The starting design was an 80-residue helical minibinder, modelled against a protein adenylyltransferase, or possibly one domain of that enzyme. All structures and binding outcomes described here were computed, and none was measured.

Target sequence: MLSQELRDSEYFIKVLRQHLPELKEKYSVSYLGIFGSYIRGEQTKDSDLDVLVQFDKKPGLLKYIELENYLSDLLGIKVDLVMKSALKPNIGKRILNEVKTL

Starting binder: SVSEEFVFDFIMLFEAYMKAGRRKEAKRLIKDVIGEVNMDELLEQLVEAEKESDEKVDESKKFKELVKLVKLFYEEYKNQ

In silico complex, binder last:
């Protein structure tokens, strides 16, 4: 609704890049990328932001959920976090082909 | 007993299948896991994580939905 609240993939990319050092230090994030509707230009007002993540050291489940919520709060949009290591090429070929690496 | 690492790896893989639109593969994962671990223990750990998440004012509706889907697919398997 508000124009200053209107965001696209470039906004999310900018904010995430600014926070990469913190994500690496606090959450062991070694890879971060955006995929899905925001990369394809198909997003709606209700679209989640699809984020692909990889870690140097795997977190526990609660820490993973905490990260997802942190990113949602940071970006002001519901973030749907997916582990890159869980996407084998035969499973996630479409996702891996479209992801914008940060 | 079912290790926390196994539970994490399981739910991350289940999530990946569902996100990729691979519903049949997510159901096959359930079938494969039933032969390897006690599913009641696995579900207990997922429910405990869900409960602890709620106590920390965690709004991860996705995790709750994933747990519901795991339960649903497990019940479907038991009824075959």

The binder's first helix made most of the contacts. Its Phe8 and Met12 rested against target Tyr64 and Met83, its Glu5 and Asp9 paired with target Lys58, and its Lys19 reached target Asp50 and Asp80. Helices 3 and 4 covered target Leu61, Leu62 and Ile65, while binder Glu15 and Lys62 both lay near target Glu68 and Asp80. This design served as the first lead, and each mutant was made from the current lead and compared with it.

The first mutant was Tyr17Leu + Arg22Phe. Binder Tyr17, in helix 1, lay against target Ile91, and Arg22, in the following loop, hydrogen-bonded to the backbone of target Asn90. Computed binding went down sharply, and no reliable pose emerged. Leucine may have covered Ile91 less well than the ring did, but either edit could have been responsible.

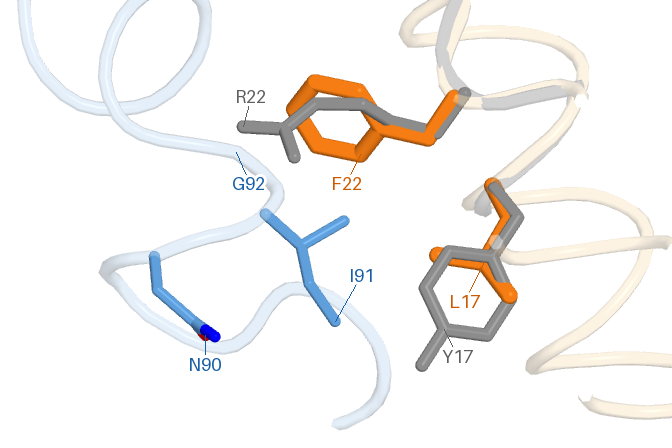
Tyr17Leu + Arg22Phe overlaid on the earlier pose near target Asn90, Ile91 and Gly92, with old side chains gray, new ones orange and target residues blue. Throughout, dashed lines are the polar contacts of just the one model drawn; the text follows the consensus of the predictions, so the two can differ.

Phe8Met changed a helix 1 residue that nestled among target Lys58, Pro59, Gly60, Leu61, Tyr64 and Met83. This single edit sent computed binding far down, leaving the binder's placement uncertain. Methionine is also hydrophobic, so the site probably needed the broad, rigid face of the ring as well.

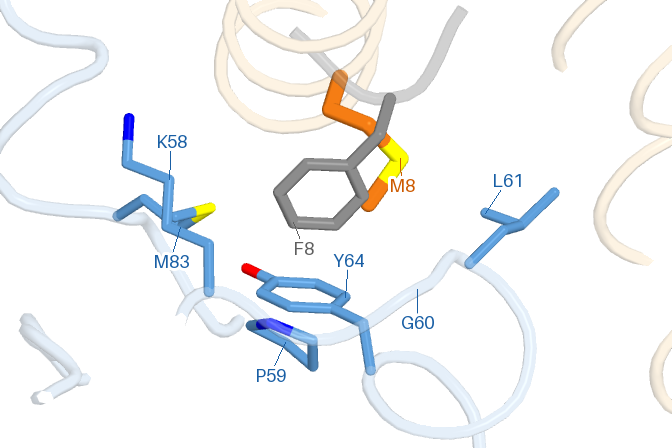
Phe8Met among target Lys58, Pro59, Gly60, Leu61, Tyr64 and Met83.

Val57Lys + Asp58Gly altered the end of helix 3 and the loop beyond it. Binder Val57 had no lasting contact with the target, and Asp58 only grazed target Asn69. Computed binding went up greatly, and this mutant became the current lead. Lys57 found no steady partner, but the backbone of Gly58 hydrogen-bonded to Asn69. Glycine permits backbone angles that other residues resist, which may have let the loop settle closer. Both edits also removed net negative charge near an acidic surface, so their contributions could not be separated.

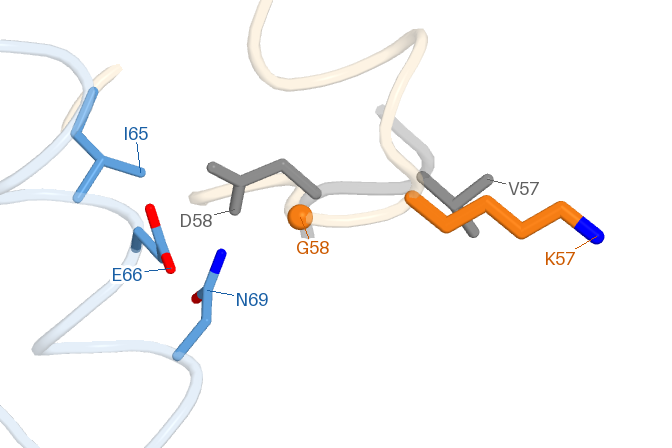
Val57Lys + Asp58Gly beside target Ile65, Glu66 and Asn69.

Next came Leu43Ile + Lys62Ile. Binder Leu43, in helix 3, made no regular target contact, whereas Lys62, in helix 4, formed salt bridges with target Glu68 and Asp80 and a hydrogen bond to the backbone of Leu81. Computed binding fell steeply, with no dependable pose. Isoleucine can make none of those polar interactions, a likely cause, although the edit at 43 might also have disturbed the fold.

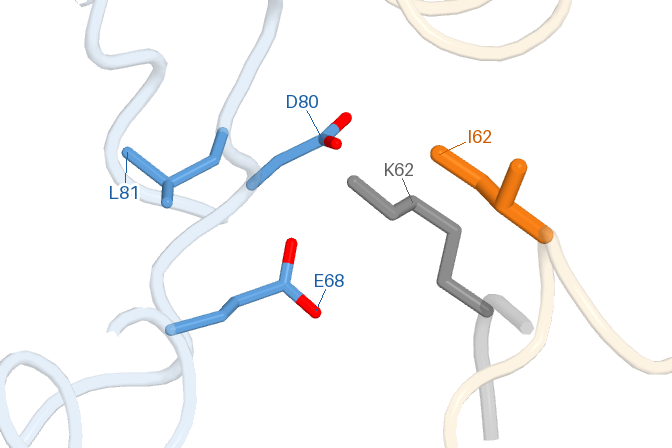
Lys62Ile overlaid on the earlier pose, with target Glu68, Asp80 and Leu81.

In Ala16Tyr, the residue replaced was a helix 1 alanine that sat against target Ala86. The result was a large drop in computed binding, and the complex could not be modelled with confidence. Two alanines in contact imply closely spaced backbones, which probably left no room for a tyrosine ring.

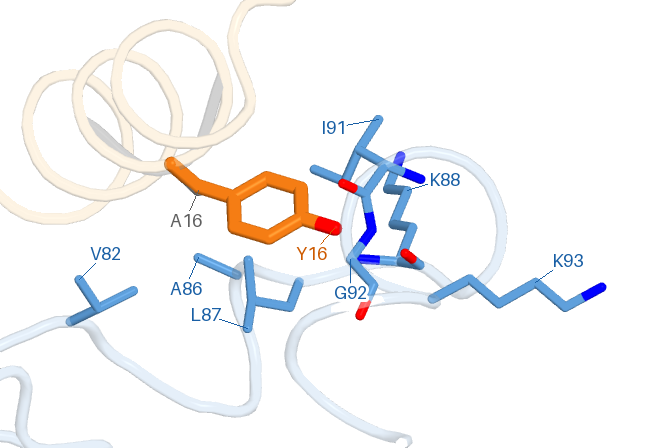
Ala16Tyr placed on the earlier pose, near target Val82, Ala86, Leu87 and Ile91.

Glu5Lys + Glu52Asn replaced two binder glutamates. Glu5, in helix 1, formed a salt bridge with target Lys58, and Glu52, in helix 3, leaned on target Leu62. Computed binding went down a long way, and no clear pose remained. A lysine facing Lys58 would turn attraction into repulsion, and the shorter asparagine may have lost touch with Leu62. Neither effect was tested alone.

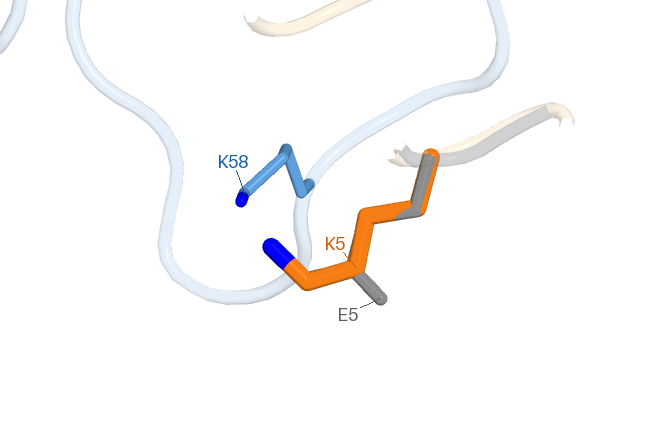
Glu5Lys superimposed on the earlier pose beside target Lys58.

The mutant Tyr17Trp + Lys62Arg revisited the binder's contact with target Ile91 and its links to target Glu68, Asp80 and Leu81. Computed binding dropped heavily. Trp17 still touched Ile91, and Arg62 kept the salt bridge to Asp80, but it merely lay against Glu68 and target Lys78, and the Leu81 hydrogen bond was gone. Binder Ile11 also lost its packing against target Leu61. A new salt bridge from binder Glu65 to Lys78 evidently did not compensate. One or both larger side chains may have fitted poorly despite their similar chemistry.

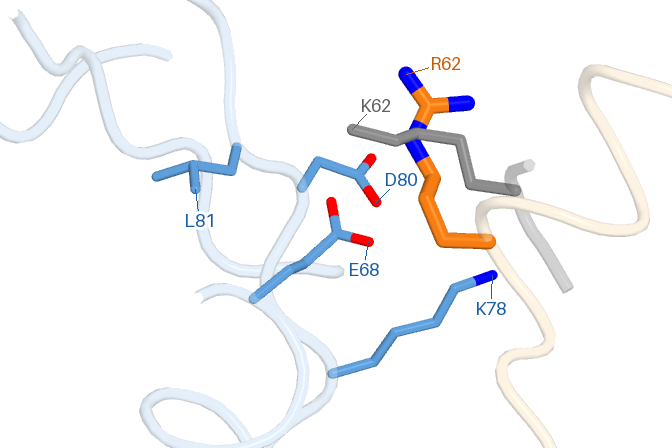
Lys62Arg with target Glu68, Lys78, Asp80 and Leu81.

Phe8Asp + Arg22Ile exchanged the binder ring seated by target Leu61, Tyr64 and Met83, along with the arginine that, in the current lead, touched both target Asn90 and Ile91. Down went computed binding, by a wide margin and without a trustworthy pose. Burying a small charged group in a largely nonpolar site is costly, and given Phe8Met, the edit at 8 was probably sufficient.

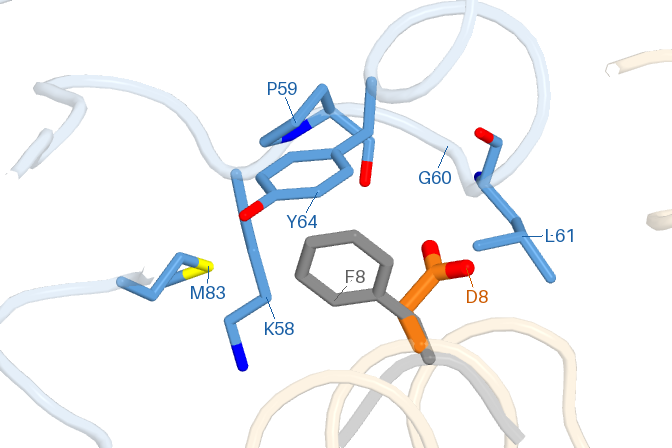
Phe8Asp overlaid on the earlier pose among target Lys58, Leu61, Tyr64 and Met83.

Arg22Phe + Leu46Ile paired an edit of that same loop arginine with one in helix 3, where binder Leu46 brushed target Leu61. Computed binding was much lower. Phe22 kept the contact with target Ile91 but lacked the hydrogen bond to Asn90, while Ile46 still only brushed Leu61. These modest changes did not explain so large a loss. The ring may have suited the loop badly, or the beta-branched isoleucine may have strained its helix.

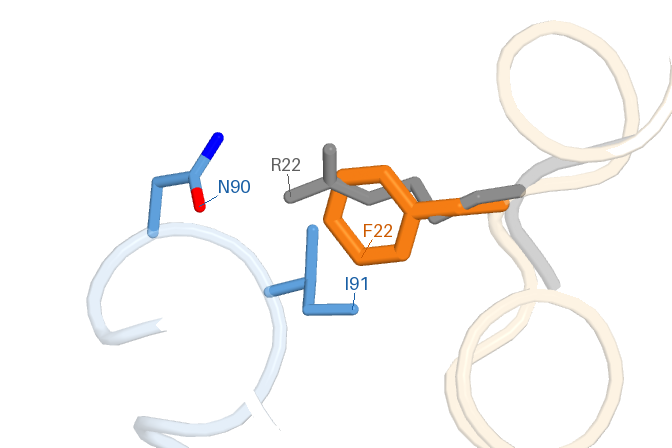
Arg22Phe next to target Asn90 and Ile91.

Glu15Lys reversed the charge of a helix 1 residue lying close to target Glu68 and Asp80. Computed binding went up, and the edit was carried forward in the current lead. Lys15 formed salt bridges with both acids and hydrogen-bonded to the backbone of target Leu81. Binder Lys62 gave up Glu68 and Leu81 and now paired with target Asp48 as well as Asp80. The likely gain came from replacing repulsion with attraction, and one edit was enough to rearrange a neighbor's contacts too.

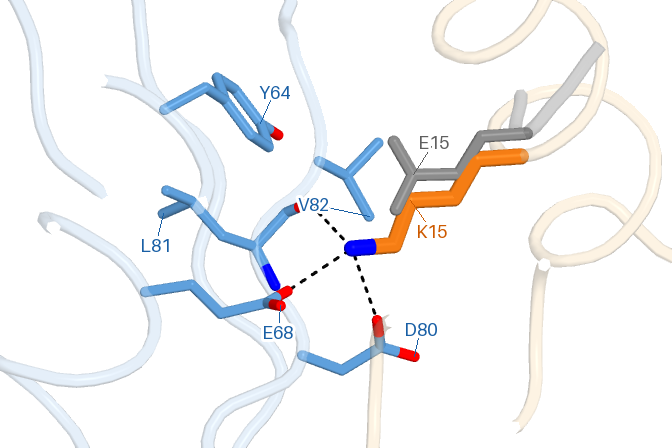
Glu15Lys with target Tyr64, Glu68, Asp80, Leu81 and Val82.

Lys62Glu reversed the charge of the helix 4 lysine, which now bridged target Asp48 and Asp80 and lay along Lys78. It took computed binding sharply down. Glu62 sat near the like charge of Asp80, binder Phe8 lost target Pro59 and Gly60, and binder Lys19 lost target Phe35. Repulsion at the acidic patch plausibly shifted the binder as a whole.

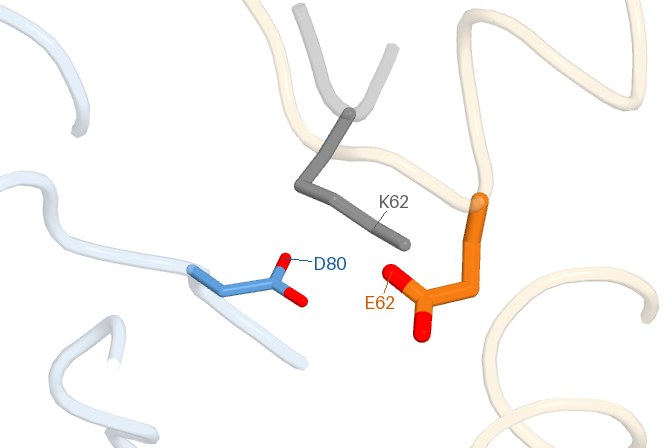
Lys62Glu beside target Asp80, with the old binder overlaid on the new pose.

In Leu13Ala + Lys57Val, binder Leu13 of helix 1 had only skimmed target Ala86, and Lys57 had no stable target partner. Computed binding rose, so both edits joined the current lead. Ala13 remained marginal, while Val57, the starting residue restored, now rested on target Glu66 and made a backbone hydrogen bond to Asn69. Valine may have sat better with glycine beside it, though the trimming at 13 could also have helped. Lys57 was evidently not needed to keep the earlier predicted gain.

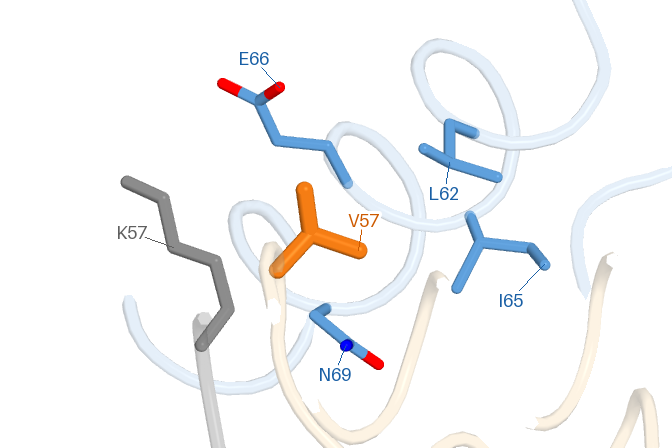
Lys57Val near target Leu62, Ile65, Glu66 and Asn69.

Arg22Glu + Ile34Val changed the binder arginine at target Asn90 and Ile91, plus a helix 2 residue with no persistent target contact. Computed binding stayed about level, and the current lead was kept. Glu22 lost the hydrogen bond but still lay against Ile91, joined there by binder Glu25. This suggested that neither the positive charge at 22 nor its hydrogen bond was essential, and that their loss alone was a poor explanation for the earlier drops.

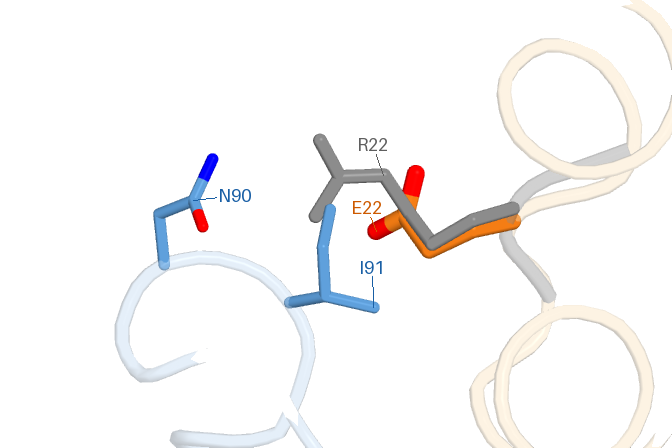
Arg22Glu alongside target Asn90 and Ile91.

Both edits of Ile11Arg + Ala16Lys fell in helix 1, where Ile11 lightly touched target Leu61 and Ala16 fitted against target Ala86 and Leu87. Computed binding went down severely, and the pose became unreliable. As with tyrosine, a long side chain at 16 probably could not fit, although an arginine near the nonpolar Leu61 may have added to the cost.

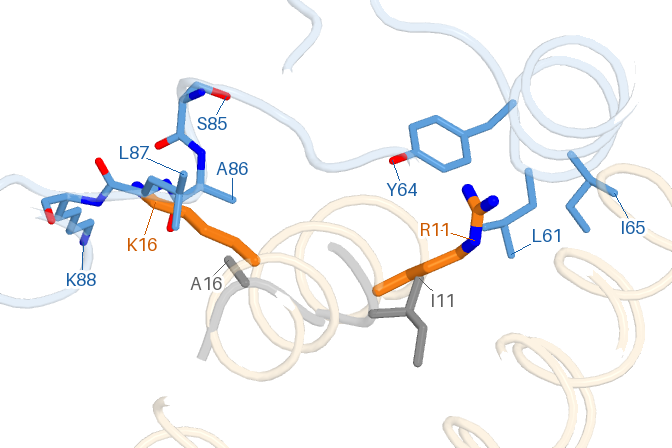
Ile11Arg + Ala16Lys set on the earlier pose, near target Leu61, Tyr64, Ala86 and Leu87.

Lys62Ala shortened the binder lysine that lay against target Asp48 and Asp80, salt-bridged to the former. A large fall in computed binding followed. Ala62 made only glancing contact with target Glu68, Lys78, Val79 and Asp80. Since alanine introduces no repelling charge, the lysine appeared to make a favorable contribution of its own.

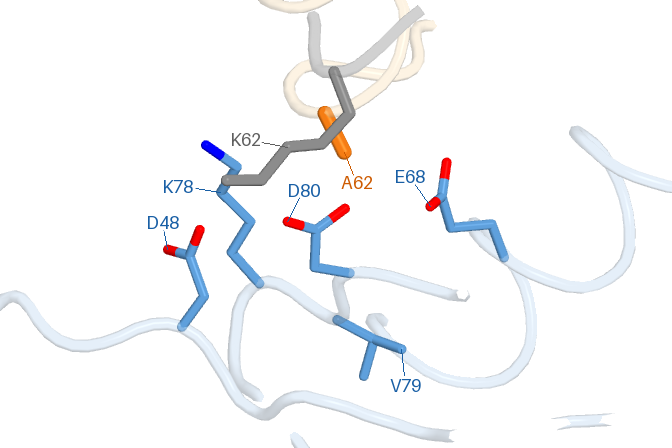
Lys62Ala with target Asp48, Glu68, Lys78, Val79 and Asp80.

Ala20Phe + Ser53Phe enlarged two small binder residues. Ala20, in helix 1, just reached target Ile91 and Ile95, and Ser53, in helix 3, touched target Ile65. Computed binding was essentially unchanged, and the edits were not kept. Phe20 packed against target Phe35, Leu87, Ile91 and Ile95, and Phe53 against Leu61, Leu62 and Ile65. However, binder Ala16 lost Leu87 and binder Ala49 lost Leu61, so the new packing may simply have displaced the old.

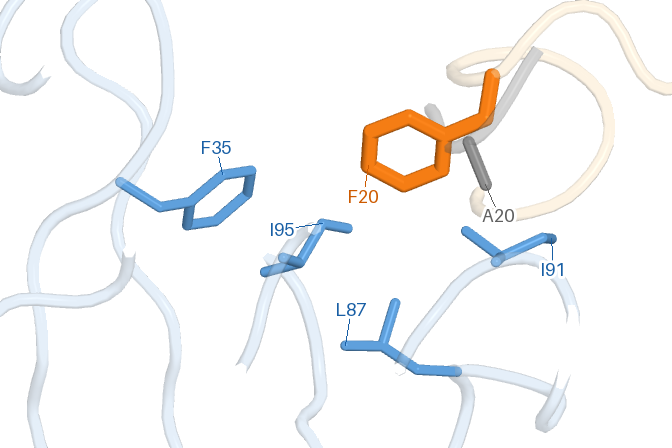
Ala20Phe among target Phe35, Leu87, Ile91 and Ile95.

The best design overall was therefore the one reached with Leu13Ala + Lys57Val. It differed from the start by Leu13Ala + Glu15Lys + Asp58Gly, with far higher computed binding and a confidently predicted interface.

Final binder: SVSEEFVFDFIMAFKAYMKAGRRKEAKRLIKDVIGEVNMDELLEQLVEAEKESDEKVGESKKFKELVKLVKLFYEEYKNQ

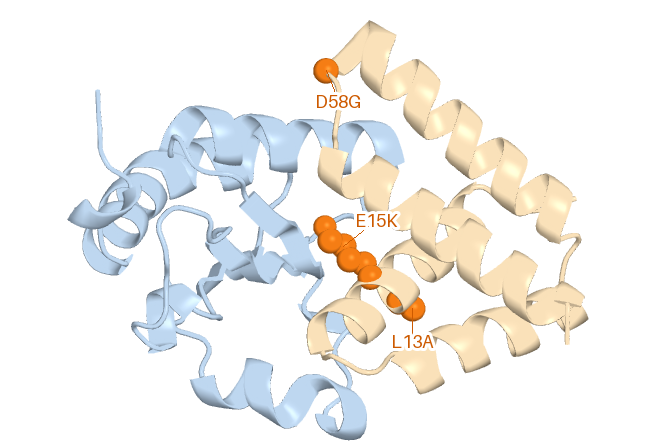
The final complex, with the target pale blue, the binder pale orange and side chains that differ from the start as orange spheres.

Against this target, the predictions favored a phenylalanine at binder position 8, seated by target Leu61, Tyr64 and Met83, and lysines at 15 and 62 facing the acidic patch of target Asp48, Glu68 and Asp80. They also favored a small alanine at 16 against target Ala86, and a loop containing Gly58 whose backbone reached target Asn69. Binder Met12, Tyr17 and Phe63 supplied further packing, Lys19 paired with target Asp50 and Asp80, and Glu5 and Asp9 paired with target Lys58, though none of these was tested alone. Position 22 tolerated glutamate, while extra rings at 20 and 53 brought no net predicted gain. The changes to avoid, on these predictions, were removing the ring at 8, adding bulk at 16, replacing the lysine at 62, and pointing an acid into the target's acidic patch.